Scientist: The target is a GntR family transcriptional regulator from Bacillota, a family known for binding DNA through a winged helix-turn-helix domain. The sequence may be one domain of the protein.
Target sequence: MFFIDTLSEVPIYTQICNGIIKEIAEGNLKNGDELPSVRQLAKDFGINPMTVNKAYGILKSENIIEIDRRVGSIVYVRCTEKDIENIKENLQNLINEVKMRKLSKEFLIELIERSF
The binder is a 63-residue minibinder built from four helices.
Starting binder: PRISAREFHRQLLDYIREKKREDPNVKPEDGVDEWLTQNGYDYQDILEMGEGRDDFLDQYEAL
What does the site look like?

Colleague: It is mostly helical. Val38, Arg39, Pro49, Met50, Asn53, Lys54, Tyr56, Gly57 and Lys60 lie in target helices, Ile67, Gly72 and Ser73 in strands, and Ser37, Asn48 and Arg69 in loops. So greasy surface sits among several positive charges. Structures and outcomes alike are computed, not measured: each effect comes from comparing how a structure prediction model scores the interfaces. Real binding is unknown.

Scientist: Start with L47K, in the binder's helix 3. What does that mutation do?

Colleague: Predicted affinity falls, so the starting design remains the running best. There, the binder's Leu47 packs against the target's Asn53, Tyr56 and Ile67, and its backbone hydrogen-bonds to Lys60. The variant has no reliable predicted placement, so its new contacts can't be read. Probably a charged lysine is a poor substitute for leucine in a largely greasy spot.

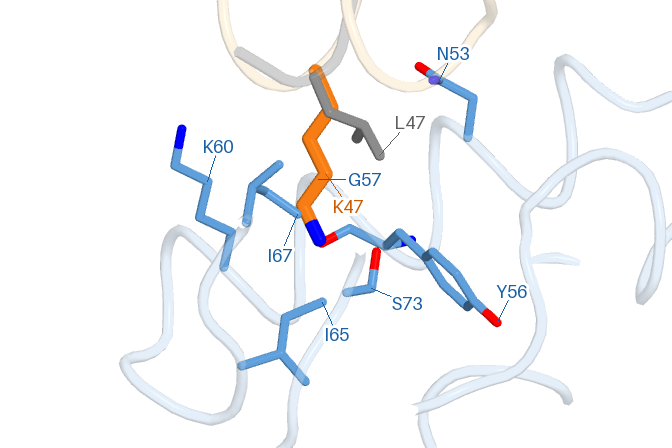
Close-up of L47K laid onto the earlier design's pose, with the old side chain gray, the new one orange and target residues, including Asn53, Tyr56 and Ile67, blue. In every panel, a dashed line is a polar contact in that particular model; the discussion ignores those that don't recur across predictions.

Scientist: Next door in helix 3 is Glu48. What about E48H?

Colleague: Predicted affinity hardly moves, and the running best stays. Glu48 packs on the target's Ile67 and Arg69 and forms a salt bridge with Arg69. His48 only grazes both residues. Elsewhere, the binder's Thr37 gains a hydrogen bond to Arg39. The contacts alone don't explain why losing a salt bridge costs so little.

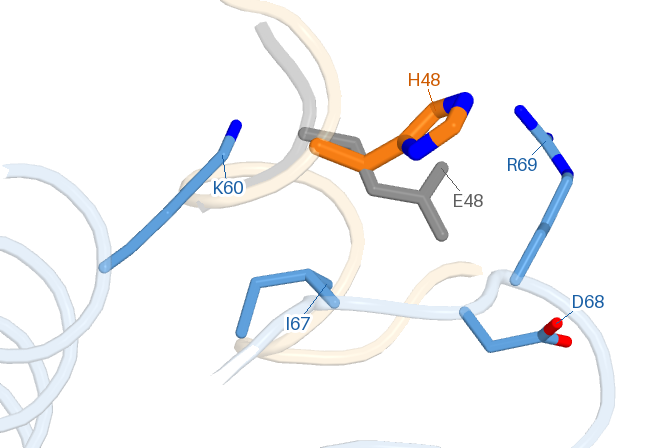
Close-up of E48H with the target's Lys60, Ile67, Asp68 and Arg69.

Scientist: And E48W, at the same position?

Colleague: The modelled interaction gets stronger, and this variant becomes the running best. Trp48 gives up the salt bridge but still packs on Ile67 and Arg69. A large aromatic surface plausibly suits that pair, since it can cover the greasy isoleucine and lie against the arginine. The gain comes despite losses nearby: the backbone hydrogen bonds from Tyr43 to Asn53 and from Leu47 to Lys60, and Ile46's packing on Asn53.

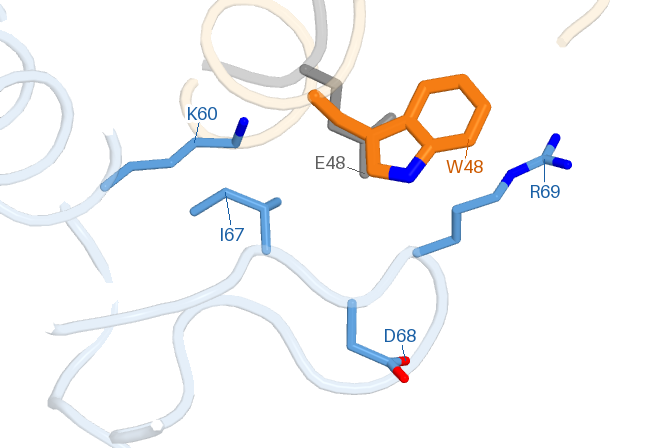
Close-up of E48W with the target's Lys60, Ile67, Asp68 and Arg69.

Scientist: Tyr43 is also in helix 3. How does Y43W fare?

Colleague: Predicted affinity decreases, and the E48W design is kept. Tyr43 packs across the target's Val38, Arg39, Pro49 and Met50. With tryptophan, the model offers no trustworthy placement, so there are no new contacts to compare. One possible reason is size: tryptophan is bulkier than the tyrosine already filling this spot.

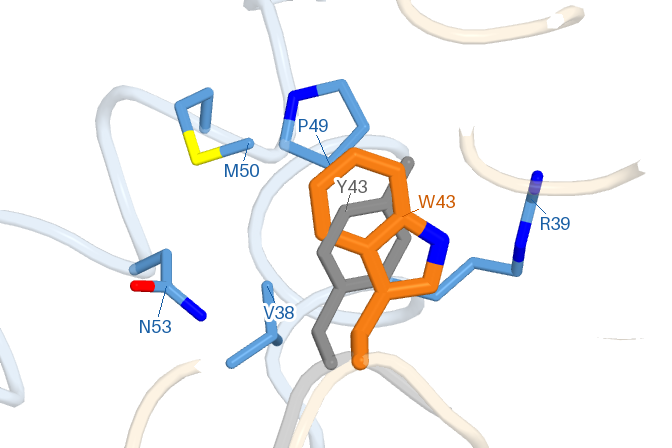
Close-up of Y43W with the target's Val38, Arg39, Pro49, Met50 and Asn53.

Scientist: Now three mutations together: H9F + Y43F + L47Y. His9 is in helix 1, the other two in helix 3.

Colleague: The modelled interaction gets weaker, and the running best is unchanged. Position 9 has no lasting target contact before or after. Phe43 keeps all four of tyrosine's packing partners. Tyr47 packs on Gly57 and Ile67 but loses leucine's contacts with Asn53 and Tyr56. That loss may matter, but the three mutations can't be separated here.

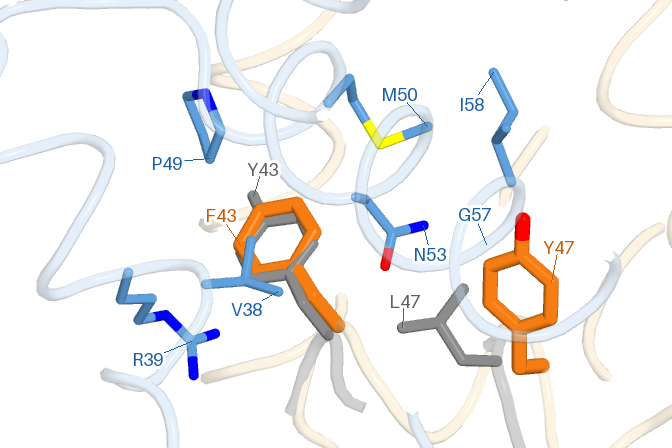
Close-up of Y43F and L47Y with target residues including Val38, Arg39, Pro49, Met50, Asn53 and Gly57.

Scientist: What happens with E61I, in helix 4 near the binder's end?

Colleague: Predicted affinity drops sharply, and the variant is set aside. In the running best, Glu61 makes only light contact with the target's Lys54. The isoleucine variant has no dependable pose. Isoleucine can't offer a negative charge to that lysine, which may be part of the cost, though such a light contact hardly accounts for so large a fall.

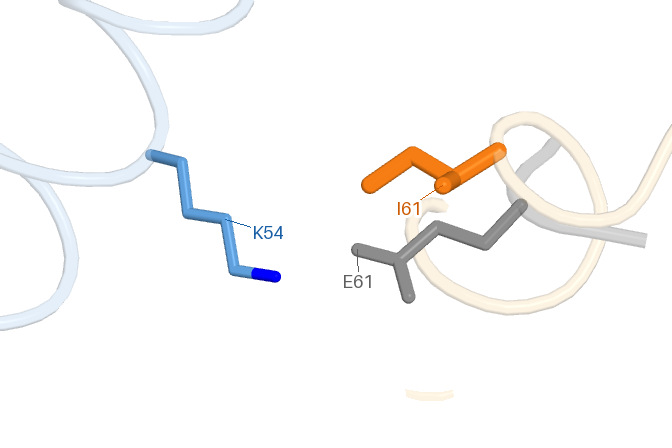
Close-up of E61I laid onto the earlier design's pose, with the target's Lys54.

Scientist: Take the other end of the chain: P1L, in the opening loop.

Colleague: Predicted affinity falls, and the running best stands. Pro1 has no steady contact with the target, and Leu1 merely brushes Arg69. The hydrogen bond from the binder's Thr37 to Arg39 disappears. Those small shifts don't clearly explain the result.

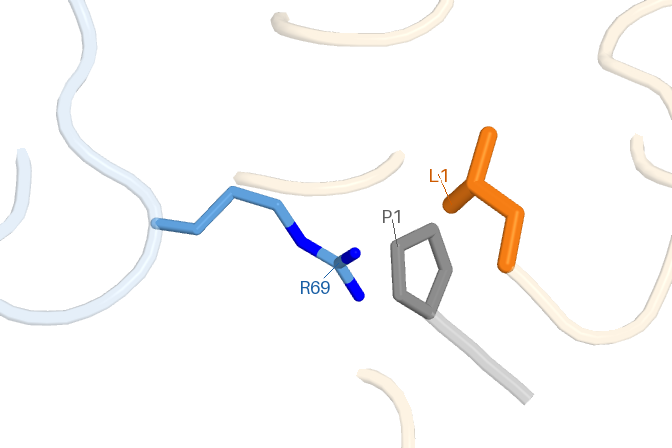
Close-up of P1L with the target's Arg69.

Scientist: Back to helix 3, with Q44E.

Colleague: Predicted affinity rises, and Q44E is carried forward. Gln44 had only a faint contact with Ile67. Glu44 instead packs on the target's Ser37 and Val38, and its side chain hydrogen-bonds to Val38's backbone. Those new contacts are the likely source of the gain, which comes even though Thr37's hydrogen bond to Arg39 is lost.

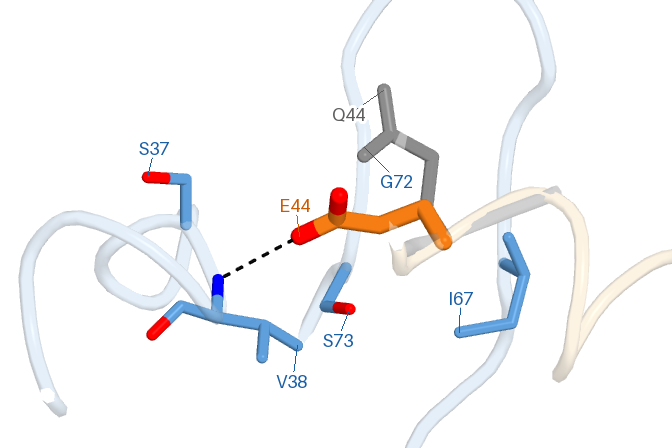
Close-up of Q44E with the target's Ser37, Val38, Ile67, Gly72 and Ser73.

Scientist: Another triple: L47T + W48T in helix 3, with Y60I in helix 4.

Colleague: The modelled interaction becomes far weaker, so the running best holds. Thr47 hydrogen-bonds to Asn53 and packs on Lys60 and Ile67, but no longer on Tyr56. Thr48 keeps Ile67 and loses Arg69. Ile60 loses tyrosine's packing on Met50, and Glu61's salt bridge with Lys54 goes too. Two small threonines probably cover less greasy surface, but the blame can't be divided among the three mutations.

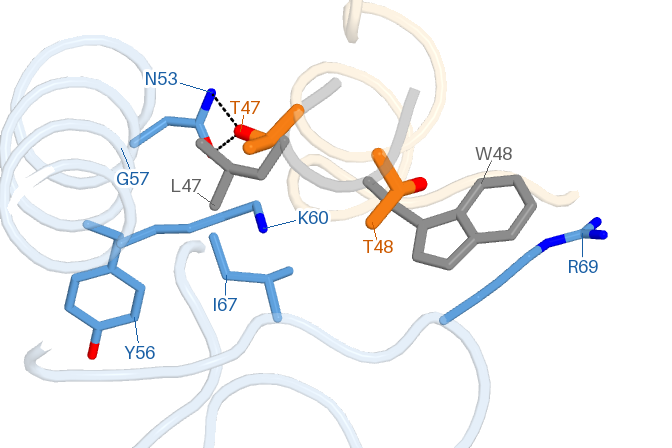
Close-up of L47T and W48T with target residues including Asn53, Tyr56, Gly57, Lys60, Ile67 and Arg69.

Scientist: What about R53Y, in the binder's helix 4?

Colleague: Predicted affinity increases, and this becomes the running best. The binder's Arg53 sat close to the target's Lys60, positive beside positive. Tyr53 hydrogen-bonds to both the backbone and the side chain of the target's Asn53 and packs on Gly57. Removing a like charge while adding contacts is a reasonable explanation. Elsewhere, Phe56 now packs on Met50 and Glu61 on Lys54.

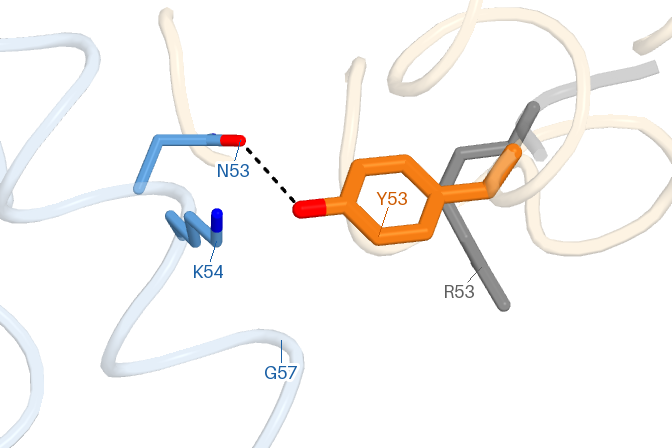
Close-up of R53Y with the target's Asn53, Lys54 and Gly57.

Scientist: Does D33E, in helix 2, change anything?

Colleague: Essentially nothing: predicted affinity is about the same, and the running best keeps Asp33. Aspartate and glutamate each form a salt bridge with the target's Arg39. They carry the same charge, which fits the flat result.

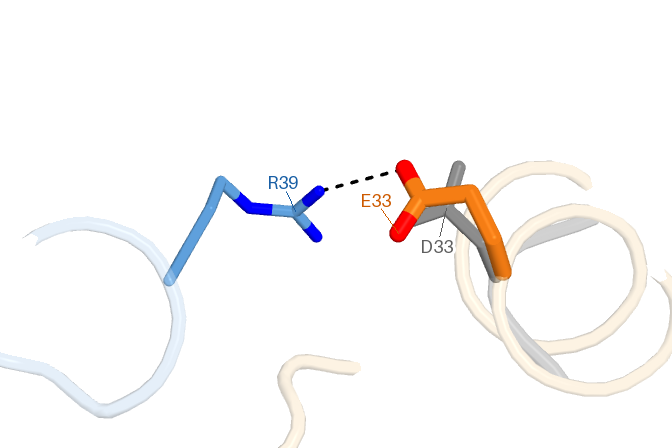
Close-up of D33E with the target's Arg39.

Scientist: Return to Leu47, this time with L47A.

Colleague: Predicted affinity falls steeply, and the mutation is dropped. Leucine's packing on Asn53, Tyr56 and Ile67 shrinks to slight touches on Asn53, Gly57, Lys60 and Ile67. Alanine is still nonpolar but much smaller, so lost bulk is the likely problem. A new salt bridge from the binder's Asp45 to Arg69 doesn't make up for it.

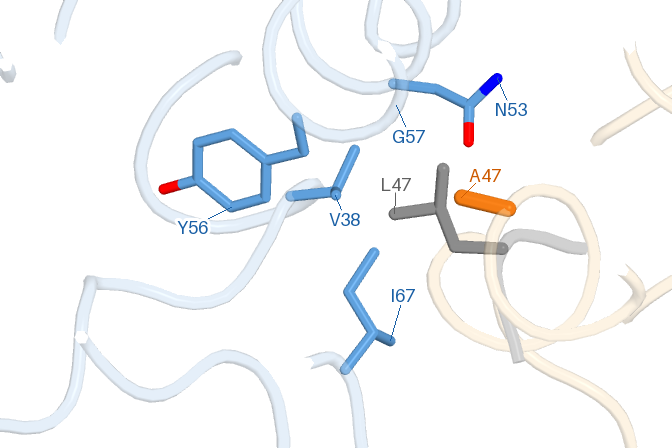
Close-up of L47A with the target's Val38, Asn53, Tyr56, Gly57 and Ile67.

Scientist: Next, E29D + D45I + E61G, in helices 2, 3 and 4 respectively.

Colleague: The modelled interaction weakens greatly, and the running best remains. Asp29 still packs on Asn48 and adds a hydrogen bond to it, plus packing on Met50. Ile45 loses a faint contact with Arg69. Gly61 loses both the packing and the salt bridge that Glu61 makes with Lys54. With no side chain to reach the lysine, glycine may account for some of the fall, but the mutations came together. Val32's packing on Met50 and Tyr53's hydrogen bond to Asn53 also vanish.

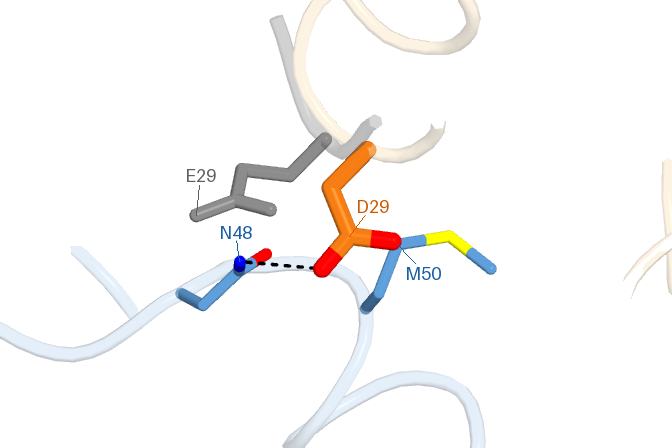
Close-up of E29D with the target's Asn48 and Met50.

Scientist: D33E comes up again, now as D33E + G50D + L57R. Gly50 is in a loop and Leu57 in helix 4.

Colleague: Predicted affinity rises, and all three mutations carry forward. Glu33 keeps the salt bridge with Arg39. Asp50 turns glycine's slight touch on Lys60 into a salt bridge, a sensible pairing of opposite charges. Arg57 gives up leucine's packing on Lys54 and makes no steady contact. D33E was neutral alone, and nothing separates G50D from L57R, so the new salt bridge is only a plausible cause.

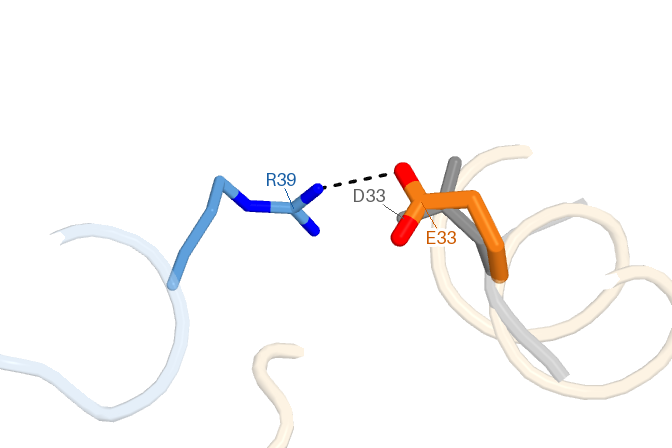
Close-up of D33E with the target's Arg39.

Scientist: And R2K, in the loop at the start of the binder?

Colleague: Predicted affinity stays about level, so the running best keeps Arg2. That arginine sits near the target's Arg69, like charge near like charge, while Lys2 has no steady contact. Both side chains are positive, so little changes in kind.

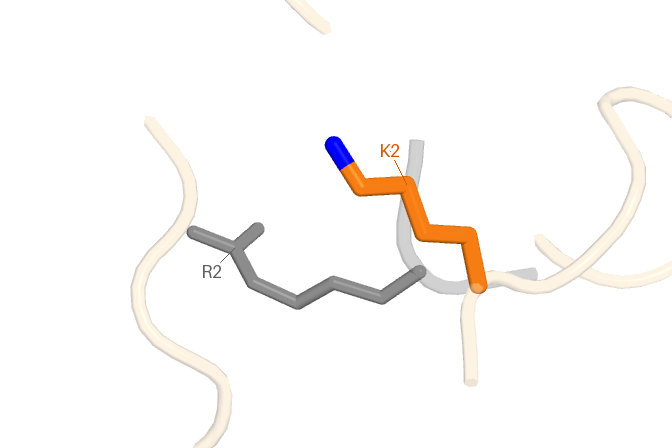
Close-up of R2K, with no target residue close enough to be drawn.

Scientist: Tyr43 once more, with Y43P.

Colleague: Predicted affinity falls heavily, and tyrosine stays. Pro43 still packs on Val38 and Arg39 but loses Pro49 and Met50. Its backbone hydrogen-bonds to Asn53, and Asp42 regains a salt bridge with Arg39, yet neither offsets the fall. The small, non-aromatic proline likely covers too little of the surface.

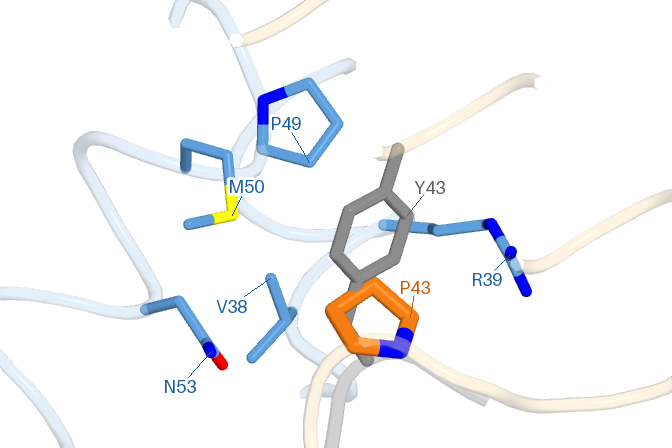
Close-up of Y43P with the target's Val38, Arg39, Pro49, Met50 and Asn53.

Scientist: Then Y60N, in helix 4.

Colleague: The modelled interaction gets much weaker, so the running best is unchanged. Tyr60 packs on the target's Met50, while Asn60 scarcely reaches it. Asparagine is smaller, polar and not aromatic, a likely poor match for methionine. Packing on Met50 by Ile46 and on Lys54 by Glu61 is lost as well.

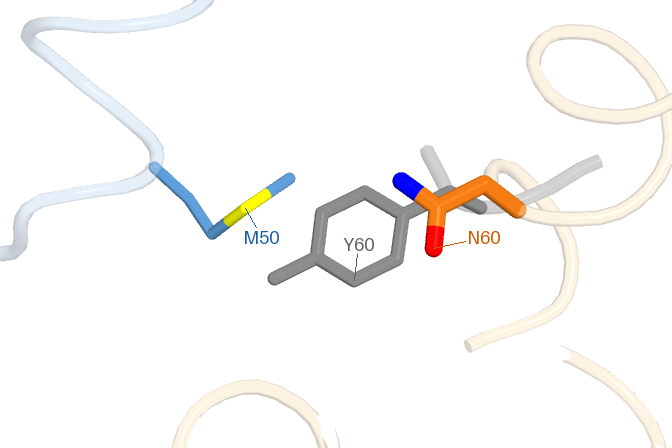
Close-up of Y60N with the target's Met50.

Scientist: So which design ends up as the overall best?

Colleague: The one carrying D33E + Q44E + E48W + G50D + R53Y + L57R. Its predicted affinity is far higher than the starting design's, and its modelled interface is confident.
Final binder: PRISAREFHRQLLDYIREKKREDPNVKPEDGVEEWLTQNGYDYEDILWMDEGYDDFRDQYEAL

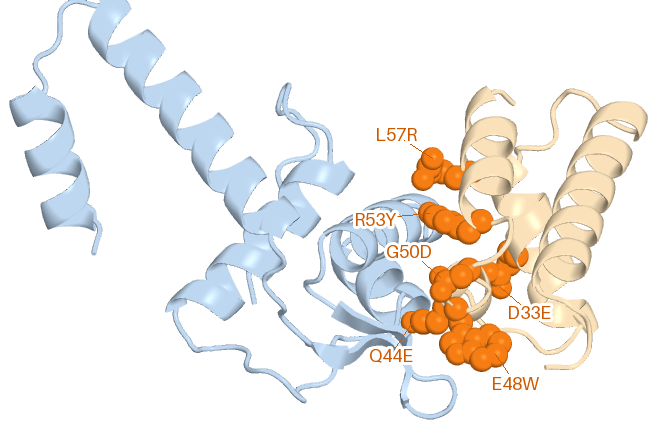
The whole final complex, with the target pale blue, the binder pale orange, and side chains that differ from the start as orange spheres.

Scientist: What does this target want from a binder?

Colleague: The predictions favor a greasy, well-filled core with negative charges around it. At position 47 they favor leucine: lysine and alanine each lose alone, and tyrosine and threonine appear only in losing combinations. Position 43 favors tyrosine over tryptophan or proline; phenylalanine keeps the packing but was never tried alone. Position 60 favors tyrosine against Met50, with asparagine clearly worse. At 48, tryptophan over Ile67 and Arg69 beats glutamate, while histidine merely matches glutamate.

Around that core, the target's positive residues favor acidic partners. Glu61 facing Lys54 looks worth keeping, and either acid serves at 33 opposite Arg39. Asp50 opposite Lys60 is promising but unproven alone. Glu44 helps by reaching Val38's backbone. Tyr53 improved on arginine, although its contacts no longer stand out in the final model.

The things to avoid are shrinking the side chains at 43, 47 or 60, putting a charge at 47, and removing the acid at 61. Counting contacts is not enough either: E48W lost a salt bridge and still gained predicted affinity.